The starting design is a nanobody that sits across an acidic helix of its target, a bacterial NUDIX hydrolase. Arginines from CDR1 and CDR3 pair with the helix's glutamates, while CDR2 lies against neighboring strands and loops. All structures and binding effects here are computed rather than measured, and may be mistaken.

Target sequence: MAADHDPGALILAAGGIIEKASATGPLVALVFREGHNNQWSLPKGKQDPGETLLETACREVEEETGCRVRLTGFGGVTHYYHGRLPKVVLYWRMALVEDGNFTPSDEVQAVSWLPPAKAAARVAHEDERQLLCKIYKLKAQG

Starting nanobody: DVQLQESGGGLVQAGGSLRLSCAASGSLSGFRSVGWWRQAPGKEREFVARIYRTGWTDLADSVKGRFTISIDSAENTLALQMNRLKPEDTAVYYCFARNSDVYWGQGTQVTVSS

In silico complex, binder last:
Amino acid sequence: MAADHDPGALILAAGGIIEKASATGPLVALVFREGHNNQWSLPKGKQDPGETLLETACREVEEETGCRVRLTGFGGVTHYYHGRLPKVVLYWRMALVEDGNFTPSDEVQAVSWLPPAKAAARVAHEDERQLLCKIYKLKAQG
Amino acid sequence: DVQLQESGGGLVQAGGSLRLSCAASGSLSGFRSVGWWRQAPGKEREFVARIYRTGWTDLADSVKGRFTISIDSAENTLALQMNRLKPEDTAVYYCFARNSDVYWGQGTQVTVSS
Repeated sequence: MAADHDPGALILAAGGIIEKASATGPLVALVFREGHNNQWSLPKGKQDPGETLLETACREVEEETGCRVRLTGFGGVTHYYHGRLPKVVLYWRMALVEDGNFTPSDEVQAVSWLPPAKAAARVAHEDERQLLCKIYKLKAQG
Repeated sequence: DVQLQESGGGLVQAGGSLRLSCAASGSLSGFRSVGWWRQAPGKEREFVARIYRTGWTDLADSVKGRFTISIDSAENTLALQMNRLKPEDTAVYYCFARNSDVYWGQGTQVTVSS
């Protein structure tokens, strides 16, 4: 039908920057997506009908990482194109409350907890790297 | 494709109970989450309850302490036990399942008379 010709179409998504404490500082969660060219990224997903973007973020985090979380603030926004279709992702900062029983799903095959600098180096999307660098005040790559 | 079919709706007096069921043509354990949403006349669809693969649940504040969500893995059915029903619980209740795709049931009417 005509929906595929809508020049105003965009994808709205939301996710989380989940932090847990460790002996050497905070760790953040990344997820591995085999179906997206074997990429590591922040946990996130598309908004479902009837959700607010905050509700999307919380649901996607639990679905993708198996973690219960508490909101600690807004993290920021990323924007990139998937083909010709823009994708906007809102990220909330979150603290880990309880690490559940992660099992691989159709979307996510692994979870890794990394220091922010290593997480920023690992994410596939430049906008996610820049977001993590801004939040954790990391030095720009040389 | 996954088919979801709700049952157990009906008319009940305020203070009463109903148990909704949702049968799935595919395994419920394969979804990232499964749950229930509802829609009252003239209102937007609202979240009721959800179970994640971890077994943890979320319930809307308006139903906490009154509704319980569960999965019977042997029967491959999702259930919503609704106790102490109020007229404001009147709505069409939809079973919902999510992985990379989103699946909805057809809905079952719950009517709570005062």

Residues are numbered sequentially along each chain, not by an antibody scheme.

The binder's Arg32 forms salt bridges with target Glu60, Glu63 and Glu64. Does changing Arg32 to Ser reduce affinity? No, predicted affinity seems steady, and the starting design remains the current lead. Serine rests against target Glu63, as binder Arg98 now does too, so the lost bridges appear dispensable.

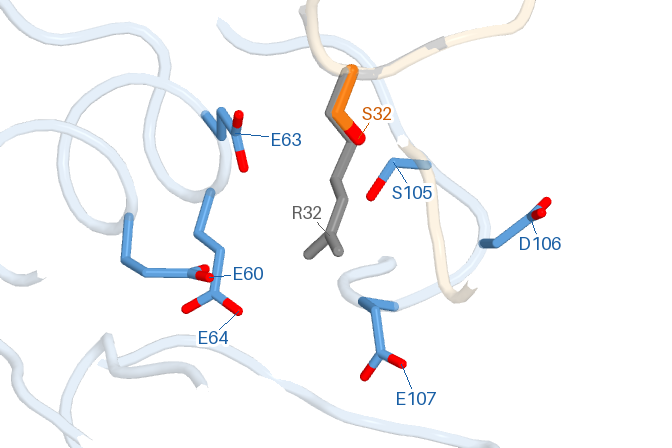
Arg32 to Ser, with the old side chain gray, the new one orange, and target residues including Glu60, Glu63 and Glu64 blue. Each close-up shows one of several predicted models, with close polar atoms joined by dashes; the discussion ignores those that don't recur across predictions.

Arg32 also lies against target Glu63 and Ser105. If the lead acquires Arg32 to Phe, which way does binding move? Downward, the prediction says. The ring touches both residues and Glu107, but binder Arg53 and Ser100 lose hydrogen bonds, perhaps displaced by its rigid bulk.

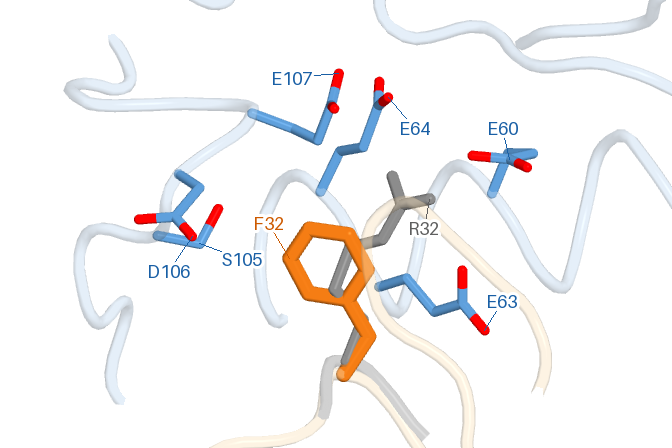
Arg32 to Phe near target Glu63, Ser105 and Glu107.

Binder Trp56 covers target Glu62, Cys67, Arg68, Glu98 and Gly100, while binder Phe96 grazes target Asp48. How would Trp56 to Lys with Phe96 to Asn change the interaction? It is predicted to weaken greatly. Lysine touches target Arg68 and pairs with Glu98, and asparagine finds no lasting partner. Lost aromatic packing is a plausible cause, though neither replacement is tested alone.

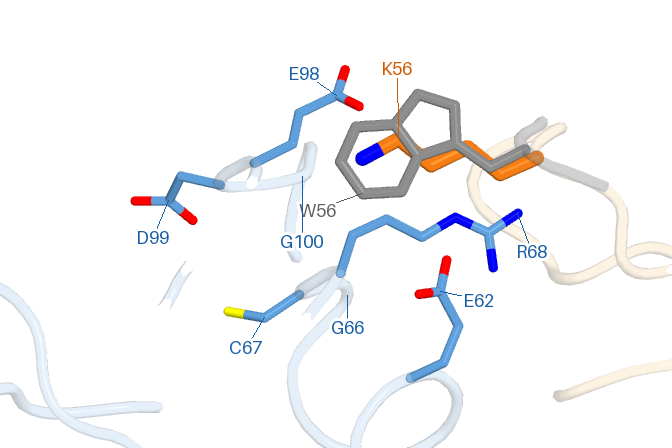
Trp56 to Lys near target Cys67, Arg68 and Glu98.

Binder Arg53 hydrogen-bonds to target Thr103 and the Pro104 backbone, and Trp56 covers the patch around target Arg68. Is the variant with Arg53 to Tyr and Trp56 to Tyr worse at binding? No, it is predicted to be better, and becomes the current lead. Tyr53 lies against target Glu63, Phe102 and Thr103 and bonds to the Gly66 backbone, while Tyr56 hydrogen-bonds to target Glu98. Together they apparently outweigh the loss of binder Ser100's bonds to target Asp106.

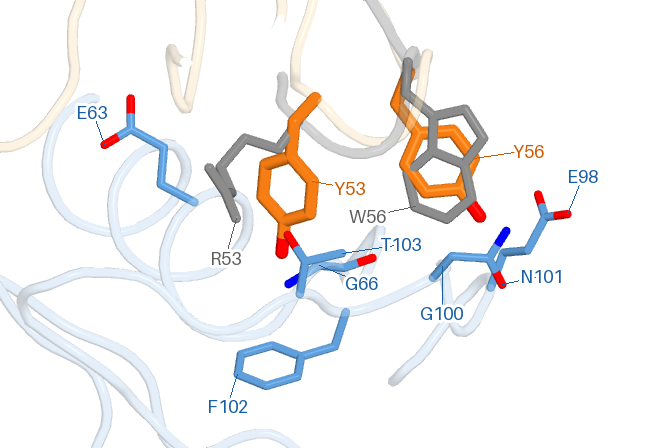
Arg53 to Tyr and Trp56 to Tyr near target Glu63, Gly66, Glu98 and Phe102.

Binder Ser100 now only brushes target Glu107. Which direction does affinity move with Ser100 to Thr? Sharply downward, as computed. Threonine holds no stable contact, and the contacts do not explain so large a drop.

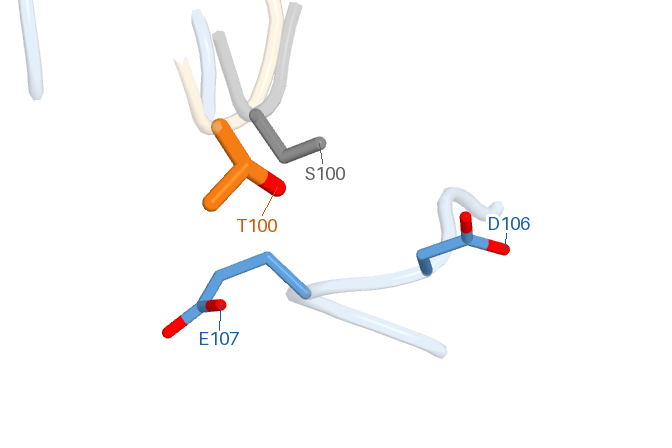
Ser100 to Thr near target Asp106 and Glu107.

Binder Tyr56 touches target Arg68, Glu98 and Gly100, hydrogen-bonding to the glutamate. Does Tyr56 to Phe weaken or strengthen the grip? It strengthens the modelled grip, and this variant becomes the current lead. The hydrogen bond goes, but the ring adds target Cys67, and binder Thr54 settles against target Gly100. This patch seems to reward close packing more than a hydroxyl.

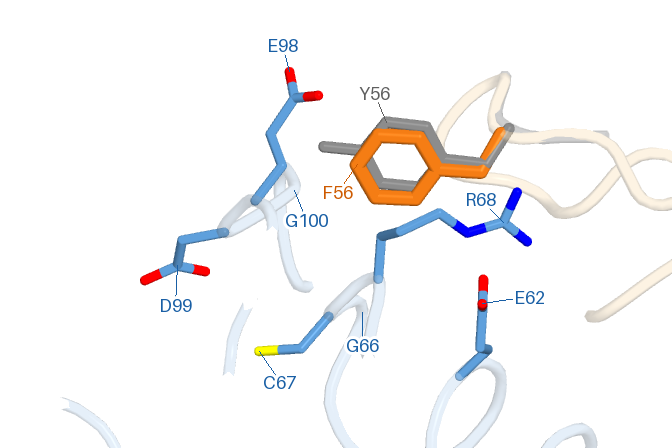
Tyr56 to Phe near target Cys67, Arg68, Glu98 and Gly100.

Binder Tyr52 rests on Arg59, Glu62 and Glu63 of the target helix. Does Tyr52 to Lys reduce affinity? Yes, predicted affinity falls steeply. Lysine pairs with target Glu62 but approaches the positive Arg68, and binder Tyr53 loses its bond to target Gly66. A salt bridge seems a poor substitute for the ring's broad contact.

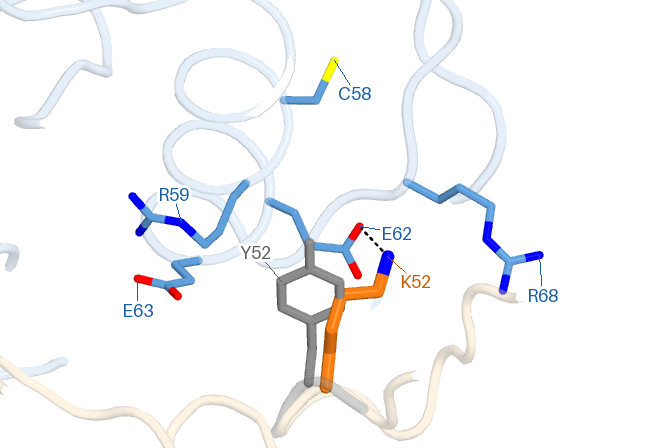
Tyr52 to Lys near target Arg59, Glu62 and Arg68.

Binder Thr54 fits against target Gly66 and Gly100, beside the patch under binder Phe56. If the lead takes Thr54 to Val and Phe56 to Tyr, where does binding go? Far downward, in the prediction. The binder shifts, with both new side chains meeting target Leu71. Restoring tyrosine undoes an earlier gain, and losing threonine's hydroxyl may further unsettle the loop.

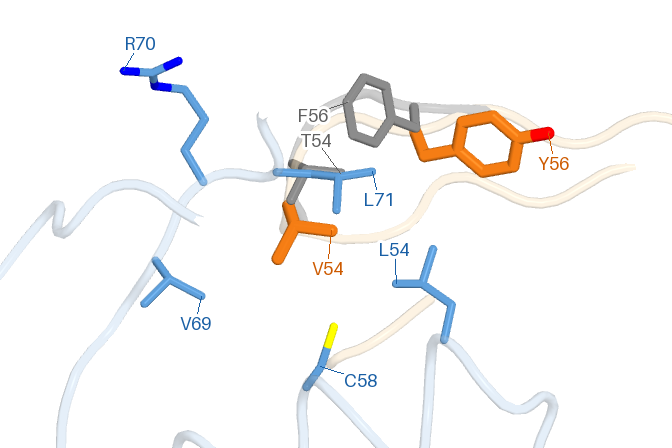
Thr54 to Val and Phe56 to Tyr near target Leu54, Cys58 and Leu71, with the old binder laid onto the variant's pose.

Binder Ser33 hydrogen-bonds to target Glu63, on the helix that Tyr52 covers. How would Ser33 to Gly with Tyr52 to Leu change the interaction? It is expected to weaken severely. Glycine loses the bond, and leucine keeps target Glu62 and Glu63 but misses Arg59. Either loss could matter, and this round cannot separate them.

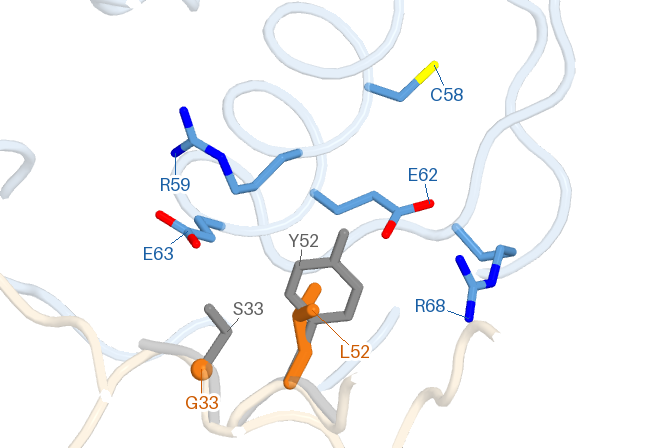
Ser33 to Gly and Tyr52 to Leu near target Arg59, Glu62 and Glu63.

Binder Tyr53 bonds to the backbone of target Glu63 and Gly66, while binder Arg98 forms salt bridges with target Asp48, Glu60 and Glu63. Is the variant with Tyr53 to Asn and Arg98 to Asn a worse binder? Yes, it is predicted to be far worse. No reliable bound arrangement emerges, possibly because ring packing and charge pairing vanish together.

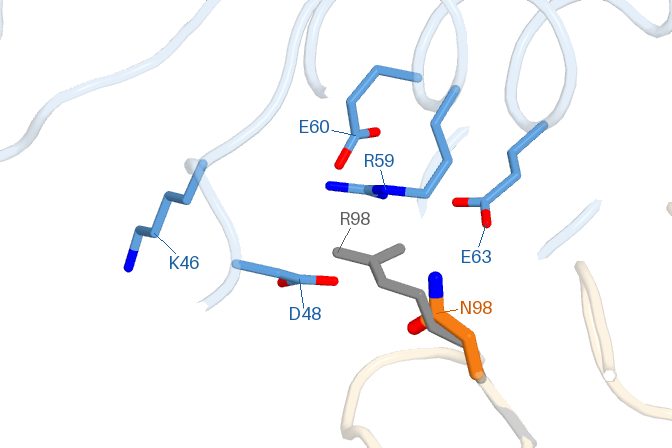
Arg98 to Asn near target Asp48, Glu60 and Glu63, laid onto the lead's pose.

Binder Ser33 offers its hydroxyl to target Glu63. Which way does affinity move with Ser33 to Ala? Computed affinity stays about level, and the lead is unchanged. Alanine only skims the glutamate, suggesting that the hydrogen bond contributes little.

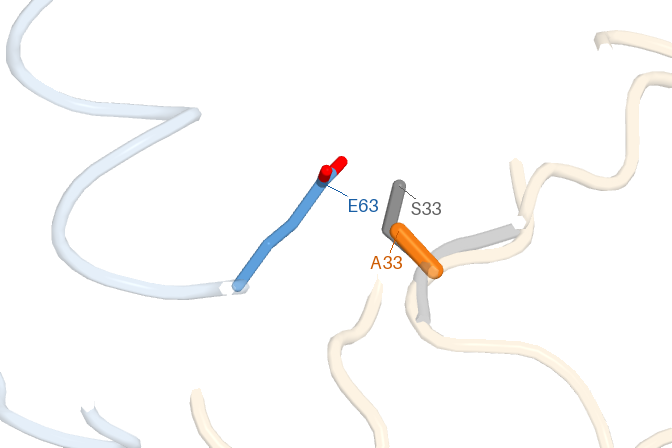
Ser33 to Ala beside target Glu63.

In the current lead, Arg32 touches target Glu63 and Ser105 and hydrogen-bonds to Thr103, while the binder's Thr57 backbone bonds to target Arg68. Would Arg32 to Ser with Thr57 to Asp loosen or tighten the grip? It greatly loosens the predicted grip, leaving the binder's placement uncertain. Suspicion falls on the added negative charge, since serine was tolerated earlier, although in a different background.

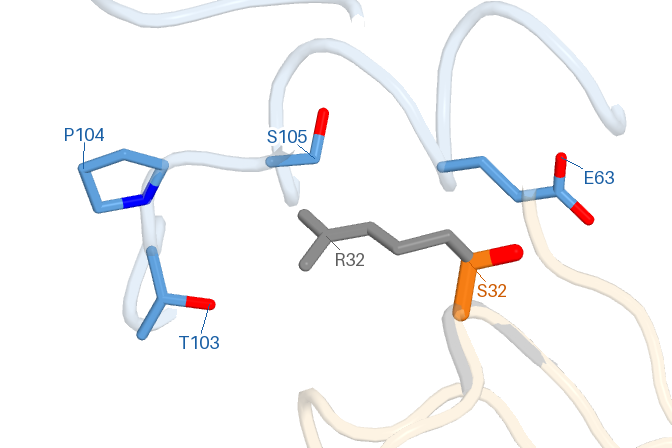
Arg32 to Ser near target Glu63, Thr103 and Ser105, laid onto the lead's pose.

Does changing Arg32 to Lys, which removes the group bonded to target Thr103, reduce affinity? No, modelled affinity seems steady, and the lead keeps arginine. Lysine touches only target Glu63, so the bonds to that loop look optional.

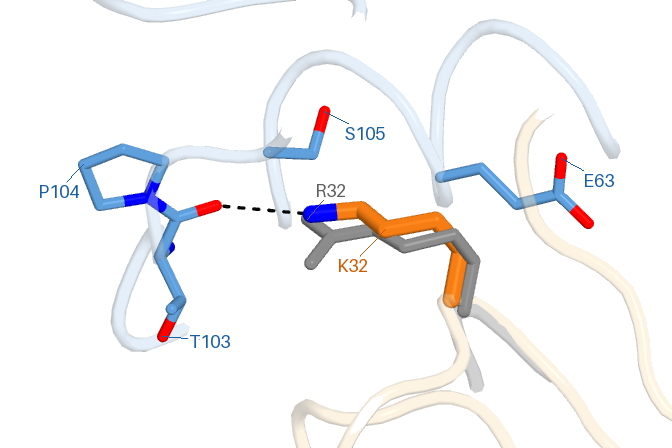
Arg32 to Lys near target Glu63 and Thr103.

Binder Arg32 and Ser33 both contact target Glu63. Supposing the lead acquires Arg32 to Lys and Ser33 to Arg, which way does binding move? Steeply downward, by prediction, with no dependable pose. Lysine alone is tolerated, so the likely problem is a long arginine crowded into serine's place.

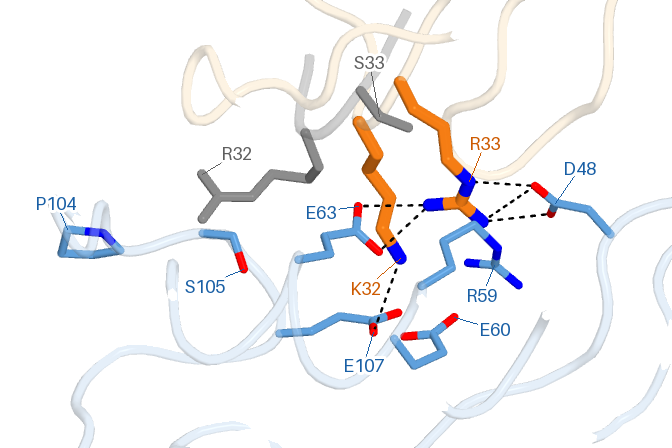
Arg32 to Lys and Ser33 to Arg near target Arg59, Glu60 and Glu63.

Binder Tyr53 reaches from target Glu63 to Gly66, Phe102 and Thr103. How would Tyr53 to His change the interaction? It would weaken it, as modelled. Histidine keeps only the Glu63 contacts, and binder Arg32 turns toward the helix's glutamates. The smaller ring probably cannot span helix and loop.

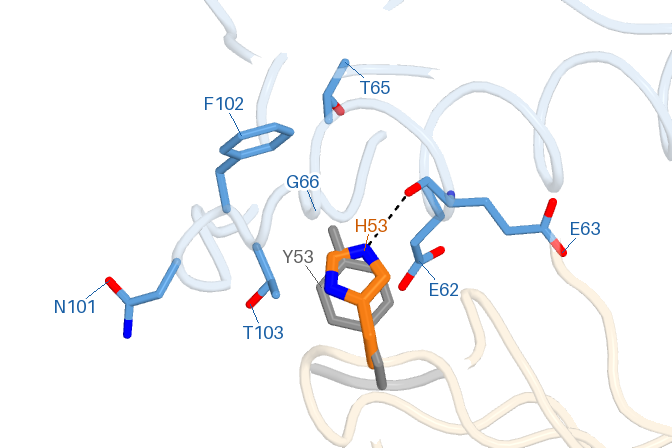
Tyr53 to His near target Glu63, Gly66, Phe102 and Thr103.

Binder Arg32 bonds to target Thr103, and binder Thr54 nestles against target Gly66 and Gly100. Does a variant with Arg32 to Ser and Thr54 to His bind worse than the current lead? Yes, much worse in the prediction, and it cannot be placed with confidence. Histidine may be too bulky against the glycines, though this round does not isolate it.

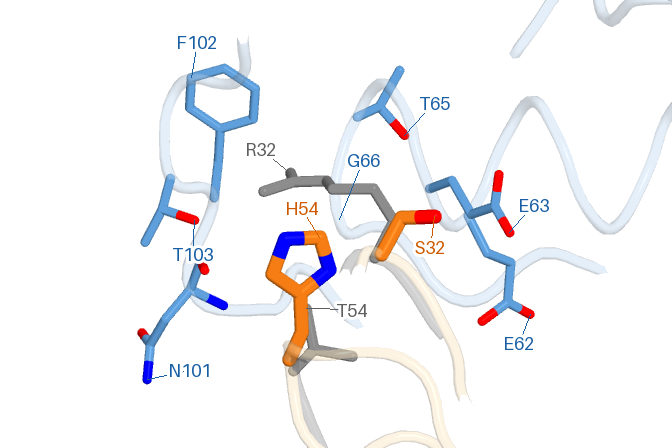
Arg32 to Ser and Thr54 to His near target Glu63, Gly66 and Thr103, laid onto the lead's pose.

Binder Tyr52 lies across target Arg59, Glu62 and Glu63. Where does affinity go with Tyr52 to Glu? Predicted affinity drops a long way, and no convincing complex forms. The replacement removes the ring and probably brings repulsion from the target's glutamates.

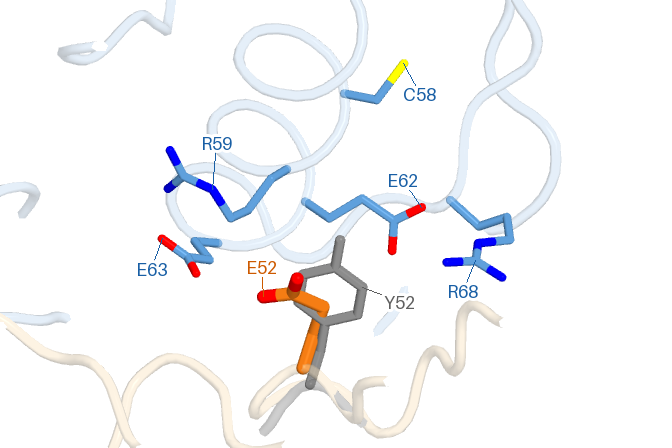
Tyr52 to Glu near target Arg59, Glu62 and Glu63, laid onto the lead's pose.

The best design overall carries Arg53 to Tyr and Trp56 to Phe. It is predicted to bind far better than the start, with a confidently modelled interface.

Final nanobody: DVQLQESGGGLVQAGGSLRLSCAASGSLSGFRSVGWWRQAPGKEREFVARIYYTGFTDLADSVKGRFTISIDSAENTLALQMNRLKPEDTAVYYCFARNSDVYWGQGTQVTVSS

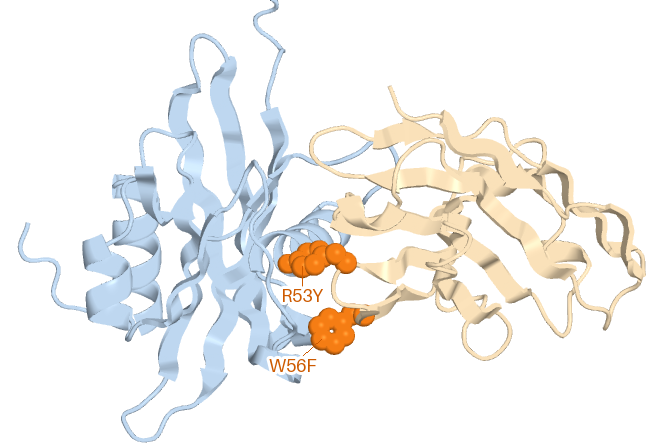
The whole final complex, with the target pale blue, the binder pale orange, and the changed side chains, Tyr53 and Phe56, as orange spheres.

Although this site is acidic, the predictions favor aromatic packing from the binder's CDR2: Tyr52 across the helix, Tyr53 between the helix and target Phe102, and Phe56 against target Cys67 and Arg68. They also support keeping binder Thr54, Thr57 and the salt-bridging Arg98, though that evidence comes from paired replacements. Binder position 33 suits a small side chain, serine or alanine, while position 32 accepts arginine, lysine or, in the starting design, serine. The changes to avoid are a charge of either sign at 52, a shorter side chain than tyrosine at 53, phenylalanine at 32, arginine at 33 and, for reasons the contacts leave unclear, threonine at 100.